The target is dynein light chain roadblock from Percomorphaceae.

Target sequence: MAEVEETLKRIQAQKGVQGLIIVNSDGIPIRSTLDNTSTVHYAGLIHQLVMKARSTIRDIDPLNDLTFLRLRSKKNEIMIAPDKDYFMIVIQNPSD

Starting nanobody, numbered sequentially along the chain: QVQLVESGGGLVQAGGSLRLSCAASGRTFSIKAMGWFRQAPGKEREIVGAIITMFDLPYYADSVRGRVTISRDYAQNTVYLQMNSLKPEDTAVYYCAALGRLSIEALLNPEEYDYWGQGTQVTVSS

This is the structural model for those sequences.
């Protein structure tokens, strides 16, 4: 547990990274580098977005599946990678 | 289902630099992280660094922090380990490994990695 938290902070320390969140399939955050309020806010909203994106991909092609979702906005970029029973959210500065 | 081939090992003098490559082939879309591990004679295999591929986010072990860099060539499905300021204690067989799931807990643990290369020898002479 402490090793996981240190690993997250080491990854967060990369230039341009604003936050990392790991969320289970029910939208419940299980790991985060952000404060609790921001974590819950991101997790709930992104969970609903991922579910819709996943269904959209499958409706277009039932043999396909969502693997990565990137949202670029004026203030940041939010990257989401689903993996089986959870998904990982990275918030970073808008670059590349 | 995924094959990994390391290259770039060799003999180098202390203070020198070396760049290792790991070329991935097969179902590379299933790869969620790539790790570099090393094993010196009589020692356990230890992490050198890893990268969470979709986010391009690296991790470096304390023993090498500041001396190594992991980078990727997306077009070639290749991950590099640039090692600088090499020391005799860096002498080891270096392995590339791939992890098929996103797990921070698994990232540092060699037993959790799904695919392994054959290894490349790095020897740092004094």

All structures and outcomes here are computed predictions, and none has been tested experimentally.

## Step 1: I52R and Y59P

In the binder's CDR2 loop, Ile52 rests against target Met88, and Tyr59 against Thr7 and Arg10 of a target helix. Honestly, the double mutant looks like a large setback in predicted binding. No reliable pose emerges. Arginine brings charge to a nonpolar contact, and proline removes an aromatic ring while constraining the backbone, so either could be responsible.

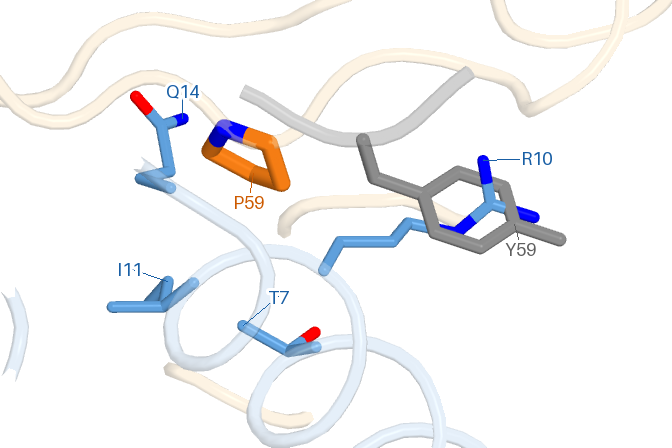
Y59P near target Thr7, Arg10, Ile11 and Gln14, with the old side chain gray, the new one orange and target residues blue. Dashes in these pictures mark polar contacts in a single prediction; only those that persist from model to model count as bonds in the text.

## Step 2: L57Y and L102Y

Binder Leu57, in CDR2, touches target Ile11 and Val90. Leu102, in CDR3, touches target Ala81, Asp83 and Tyr86, with backbone hydrogen bonds to the last two. Binding-wise, the variant is predicted to be severely impaired. It cannot be placed with confidence; perhaps one or both tyrosines are too bulky.

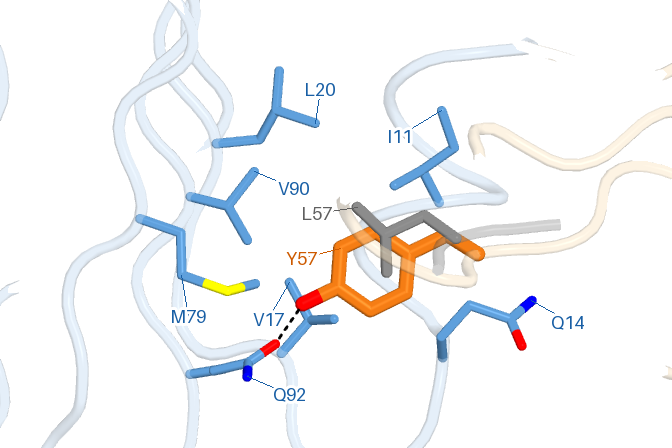
L57Y beside target Ile11, Val17 and Val90.

## Step 3: L57V and L108H

Leu57 becomes smaller at its contact with target Ile11 and Val90, while CDR3's Leu108, against target Glu3, becomes more polar. The resulting binder is expected to be much looser than the best design so far, still the starting sequence. Its position is uncertain. Valine may fall short of the nonpolar surface, though the histidine could also be the cause.

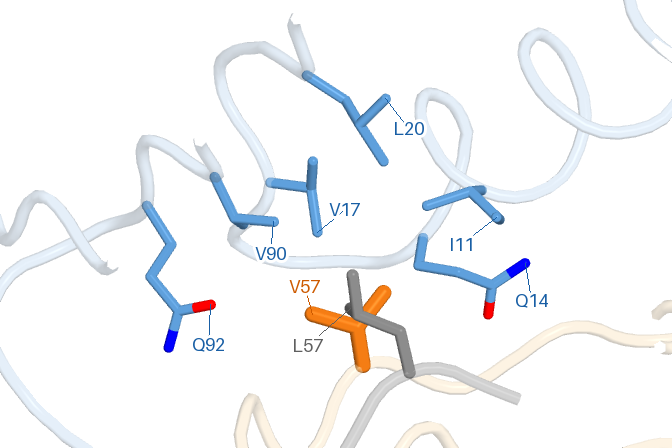
L57V beside target Ile11, Val17 and Val90.

## Step 4: K32M and L57I

Lys32, in CDR1, only grazes target Asp83, while Leu57 lies on target Ile11 and Val90. With both changes present, the binder's predicted hold loosens sharply, and again no dependable pose forms. Larger, smaller and equal-sized replacements for Leu57 have all fared poorly. That suggests leucine's shape matters, although each came with a second change.

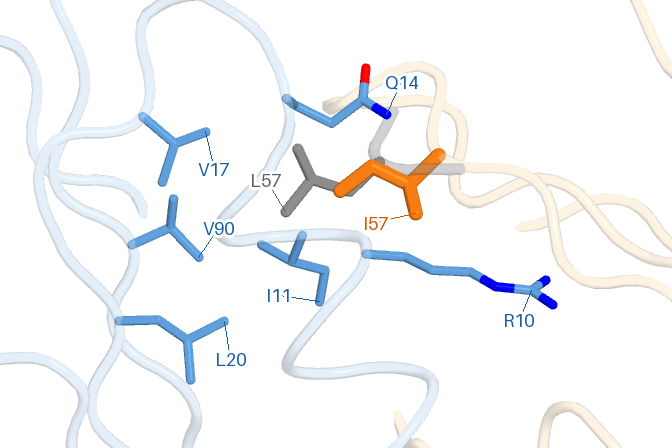
L57I beside target Ile11, Gln14 and Val90.

## Step 5: I52L

This change moves the branch point of the side chain that meets target Met88. Honestly, the mutant looks like an improvement in predicted binding, and it becomes the best design so far. Leu52 only brushes target Ile11 and Met88, so the contacts do not explain the gain. Leucine may simply sit more comfortably in the loop.

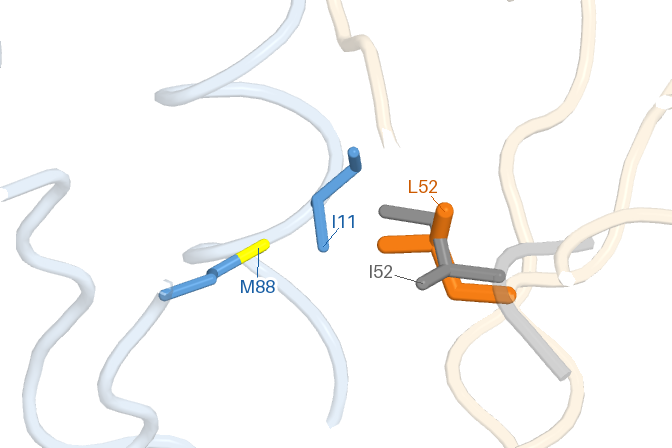
I52L with target Ile11 and Met88.

## Step 6: F55V

Phe55, in CDR2, spreads over target Phe68, Met79, Ala81, Met88 and Val90, a nonpolar patch formed mostly by strands. Binding-wise, the modelled variant is badly impaired. Valine keeps only Met79 and Val90. Leu52 and Leu57 gain packing on target Ile11 and Val17 respectively, but Leu102 loses its hydrogen bond to target Tyr86, and Ile104 leaves target Met88. Valine is probably too small to cover the patch.

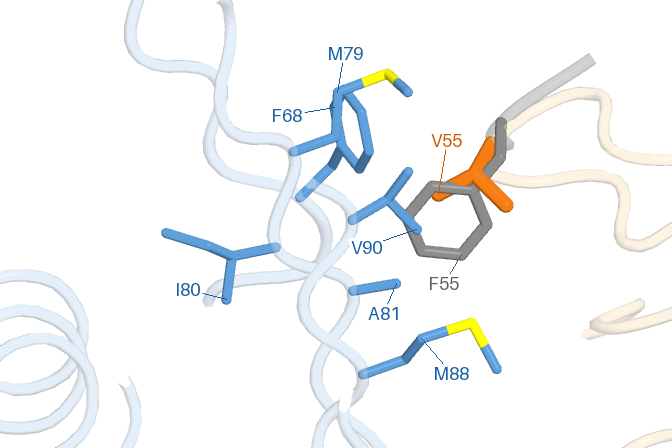
F55V against target Phe68, Met79, Ala81, Met88 and Val90.

## Step 7: T53W and N109R

Neither Thr53 in CDR2 nor Asn109 in CDR3 touches the target consistently. The resulting binder is predicted to be tighter than the best design so far. The new residues make no lasting contact either, but Phe55 now also reaches target Ile80. The effect may be indirect, through loop shape, and neither change can be credited alone. Both are carried forward with I52L.

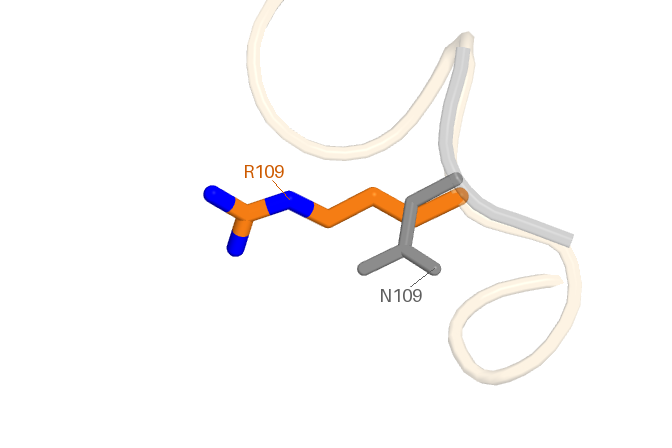
N109R, with no target residue close enough to be drawn.

## Step 8: L102Y and S103N

Leu102 now lies against target Ala81, Asp83 and Met88, its backbone hydrogen-bonded to Asp83; Ser103 has no persistent contact. With these changes, the binder's hold is expected to loosen. Tyr102 keeps leucine's contacts and Asn103 adds none, while Phe55 loses target Ile80. The larger ring may disturb the neighboring packing, though this pair cannot establish that.

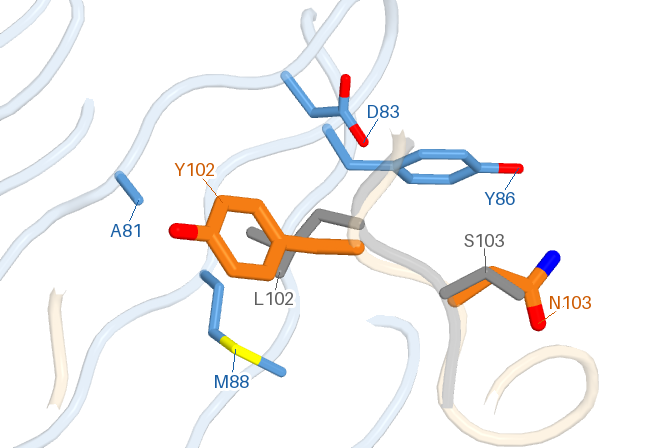
L102Y and S103N near target Ala81, Asp83, Tyr86 and Met88.

## Step 9: P58T and L102F

Pro58, in CDR2, touches target Gln14 and hydrogen-bonds to it through the backbone; Leu102 meets target Ala81, Asp83 and Met88. Honestly, the predicted binding looks like a step backward. Thr58 trades the packing for another hydrogen bond to Gln14, and Phe102 keeps leucine's partners. Leu52 and Leu57 settle against target Ile11 and Gln14 respectively, but Phe55 again loses target Ile80. Either lost proline rigidity or added bulk at 102 could be the cost.

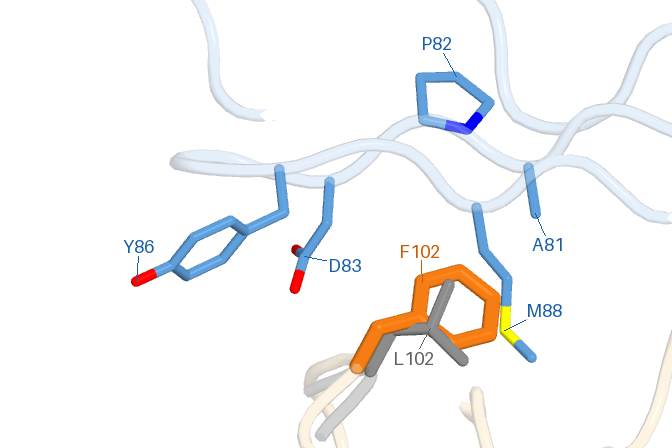
L102F near target Ala81, Asp83, Tyr86 and Met88.

## Step 10: E105M

Glu105, in CDR3, lies against target Val4 and forms a salt bridge with target Arg31. Binding-wise, the variant is predicted to be essentially unchanged, and Glu105 stays. Methionine keeps Val4 but gives up the bridge, while Leu52 packs more fully on target Ile11. The bridge may be worth little, as is common where water competes for the charges, or nonpolar packing may offset its loss.

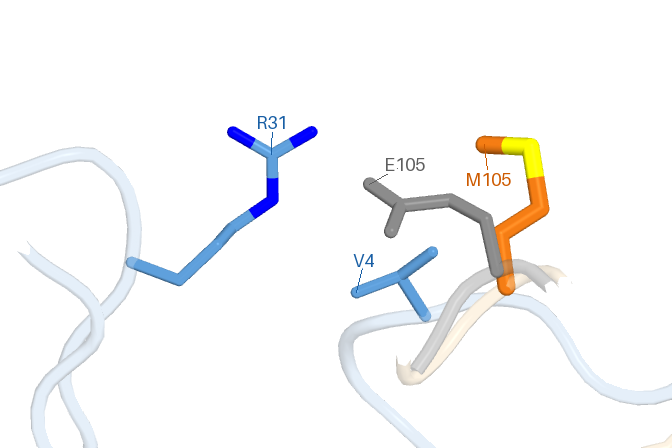
E105M with target Val4 and Arg31.

## Step 11: F55D and L107A

Phe55 covers the target's nonpolar patch, including Ile80, whereas Leu107 in CDR3 just skims target Thr7. The resulting binder is predicted to be far looser than the best design so far. No trustworthy pose is found. Aspartate is the likelier cause, since burying a charge among nonpolar residues is costly, but L107A may contribute.

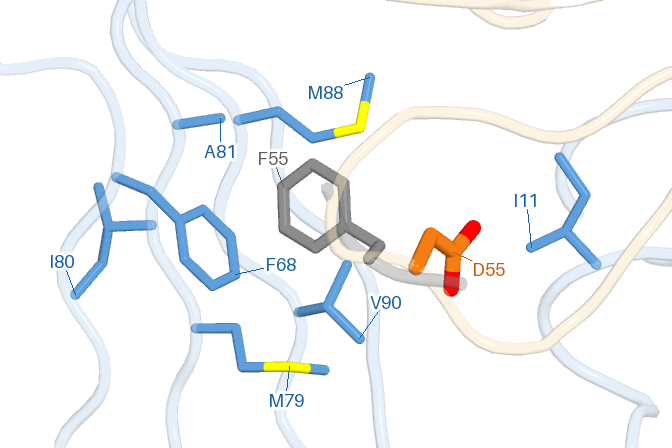
F55D laid onto the earlier design's pose, near target Phe68, Met79, Met88 and Val90.

## Step 12: F55L

Leucine replaces the ring that spans the target patch from Phe68 to Val90. Provided F55L is present, the modelled hold loosens. Leu55 retains target Met79, Ala81, Met88 and Val90 but misses Phe68 and Ile80, while Leu57 picks up target Gln14. Being nonpolar is apparently not enough: the side chain also needs reach.

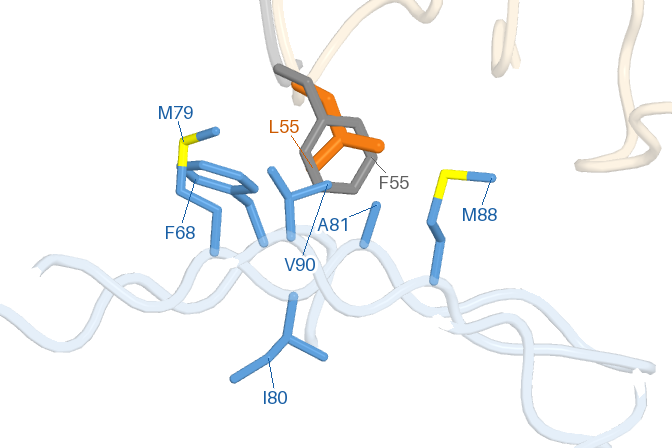
F55L against target Phe68, Met79, Ile80, Ala81, Met88 and Val90.

## Step 13: F55M and G100N

Phe55 occupies that same patch, and Gly100 in CDR3 lightly touches target Asp83. Honestly, this mutant looks like a loss in predicted binding. Met55 reaches all of phenylalanine's partners, Asn100 still only grazes Asp83, and Leu52 and Leu108 gain packing on target Ile11 and Glu3 respectively. The contacts do not account for the decline. A flexible chain may fill the patch less well than a flat ring, or the loop may need glycine.

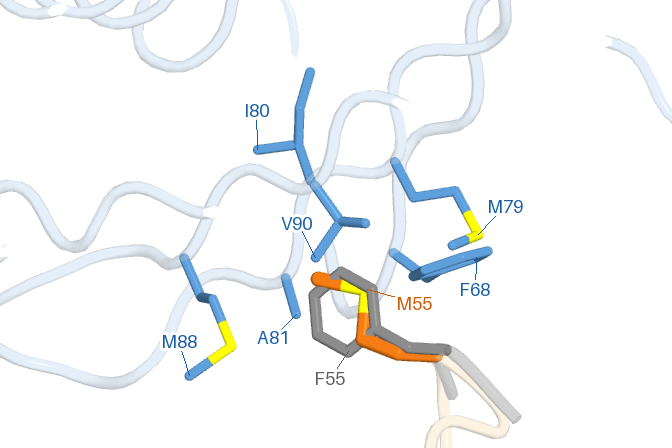
F55M against target Phe68, Met79, Ile80, Ala81, Met88 and Val90.

## Step 14: L108P

Leu108 now rests on Thr7 of the target helix. Binding-wise, the proline variant is expected to be impaired. Pro108 makes only glancing contact with target Glu3 and Thr7, and Ile104 loses target Val4. Proline's short reach and restricted backbone probably unsettle this stretch of CDR3.

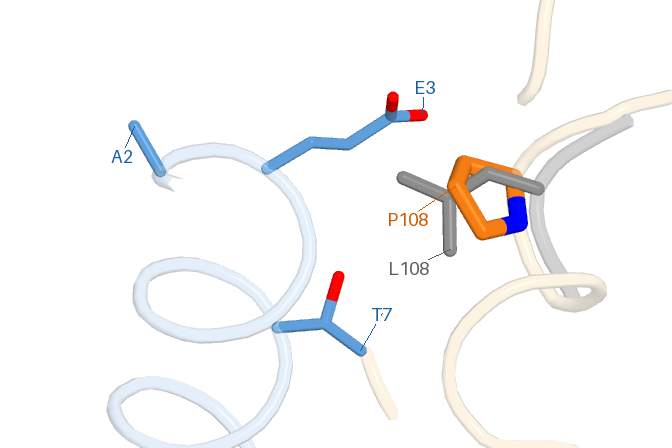
L108P near target Ala2, Glu3 and Thr7.

## Step 15: L102Y

This time the leucine against target Ala81, Asp83 and Met88 is changed alone. The resulting binder is predicted to be looser than the best design so far. Tyrosine preserves those contacts and the backbone hydrogen bond, and Leu108 gains target Glu3, but Phe55 loses target Ile80, as in steps 8 and 9. L102Y is therefore unfavorable without S103N, perhaps because its bulk shifts how the binder sits.

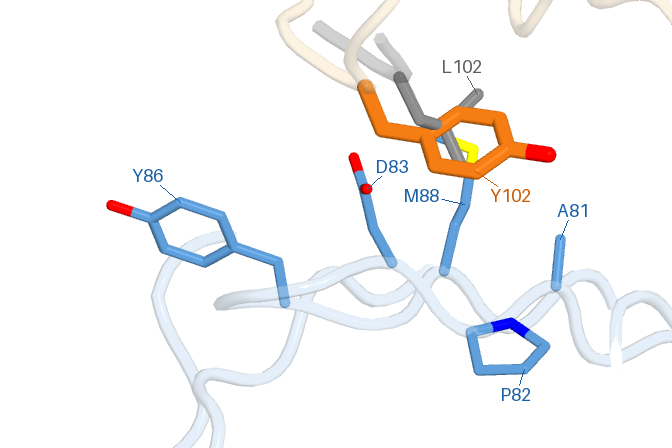
L102Y near target Ala81, Asp83, Tyr86 and Met88.

## Step 16: F55I

Isoleucine takes the place of the ring on the target's nonpolar patch. With it present, the predicted hold loosens greatly. Ile55 touches target Met79, Ala81, Met88 and Val90 and misses Phe68 and Ile80, just as leucine does, so contacts alone do not explain the larger drop. Isoleucine and valine both branch next to the backbone, which may suit this loop position poorly.

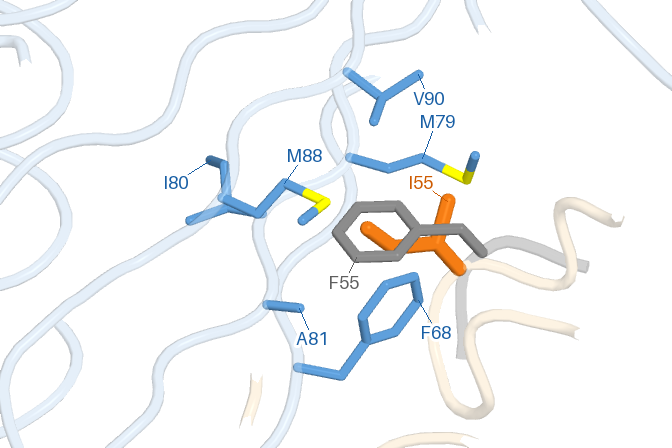
F55I against target Phe68, Met79, Ile80, Ala81, Met88 and Val90.

## Step 17: F55M and L102F

Phe55 and Leu102 share target Ala81 and Met88 as partners. Honestly, changing both looks like a major step backward in predicted binding. Met55 keeps the whole patch; Phe102 leaves Ala81 and adds target Ile22 and Tyr86. Leu52 and Leu57 also gain packing on target Ile11 and Gln14 respectively. More contacts need not mean a better fit: each change has appeared in a weaker pair, and their costs may add up here.

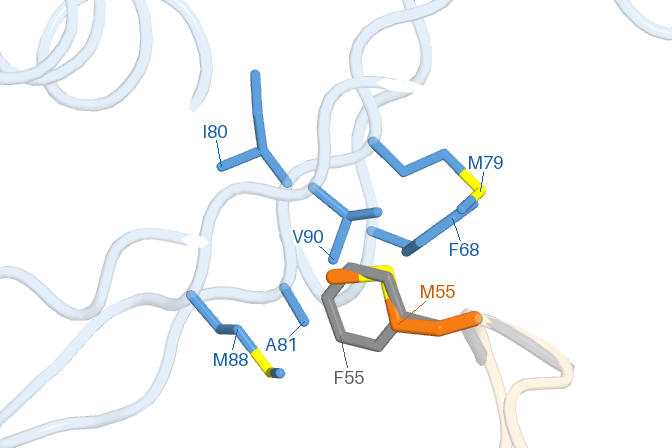
F55M near target Phe68, Met79, Ala81, Met88 and Val90.

## What this target wants

The best design overall comes from step 7 and carries I52L, T53W and N109R. It is predicted to bind far better than the start, with moderate confidence in its interface.

Final sequence: QVQLVESGGGLVQAGGSLRLSCAASGRTFSIKAMGWFRQAPGKEREIVGAILWMFDLPYYADSVRGRVTISRDYAQNTVYLQMNSLKPEDTAVYYCAALGRLSIEALLRPEEYDYWGQGTQVTVSS

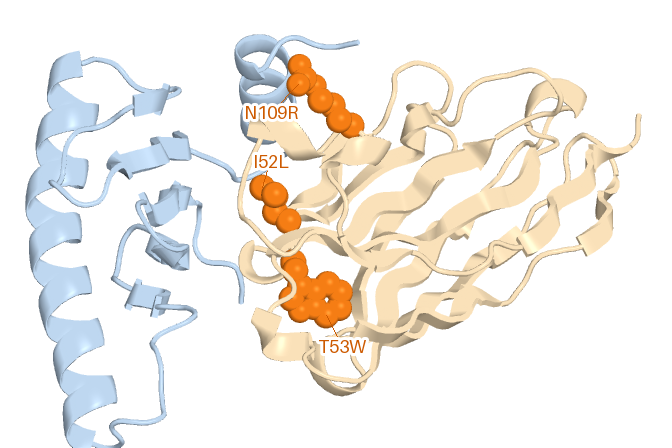
The final complex, with the target pale blue, the binder pale orange and the changed side chains as orange spheres.

Above all, the predictions favor phenylalanine at binder position 55, covering target Phe68, Met79, Ile80, Ala81, Met88 and Val90. They favor leucine at 52 and 102, and, on less direct evidence, at 57 against target Ile11 and Val90. Trp53 and Arg109 help as a pair without steady target contact.

Along the target helix, the favored design keeps nonpolar Ile104 on Val4, Thr7 and Leu8, and Leu108 on Thr7. Binder Tyr59, the Tyr60 backbone and acidic Asp62 engage target Arg10, while Pro58 meets target Gln14; none of these four was tested alone. Position 105 accepts glutamate or methionine.

The predictions argue against smaller aliphatic side chains at 55, especially valine and isoleucine, against tyrosine at 102 and against proline at 108. Charge on the nonpolar patch and phenylalanine at 102 also look unfavorable, though both appear only in paired changes.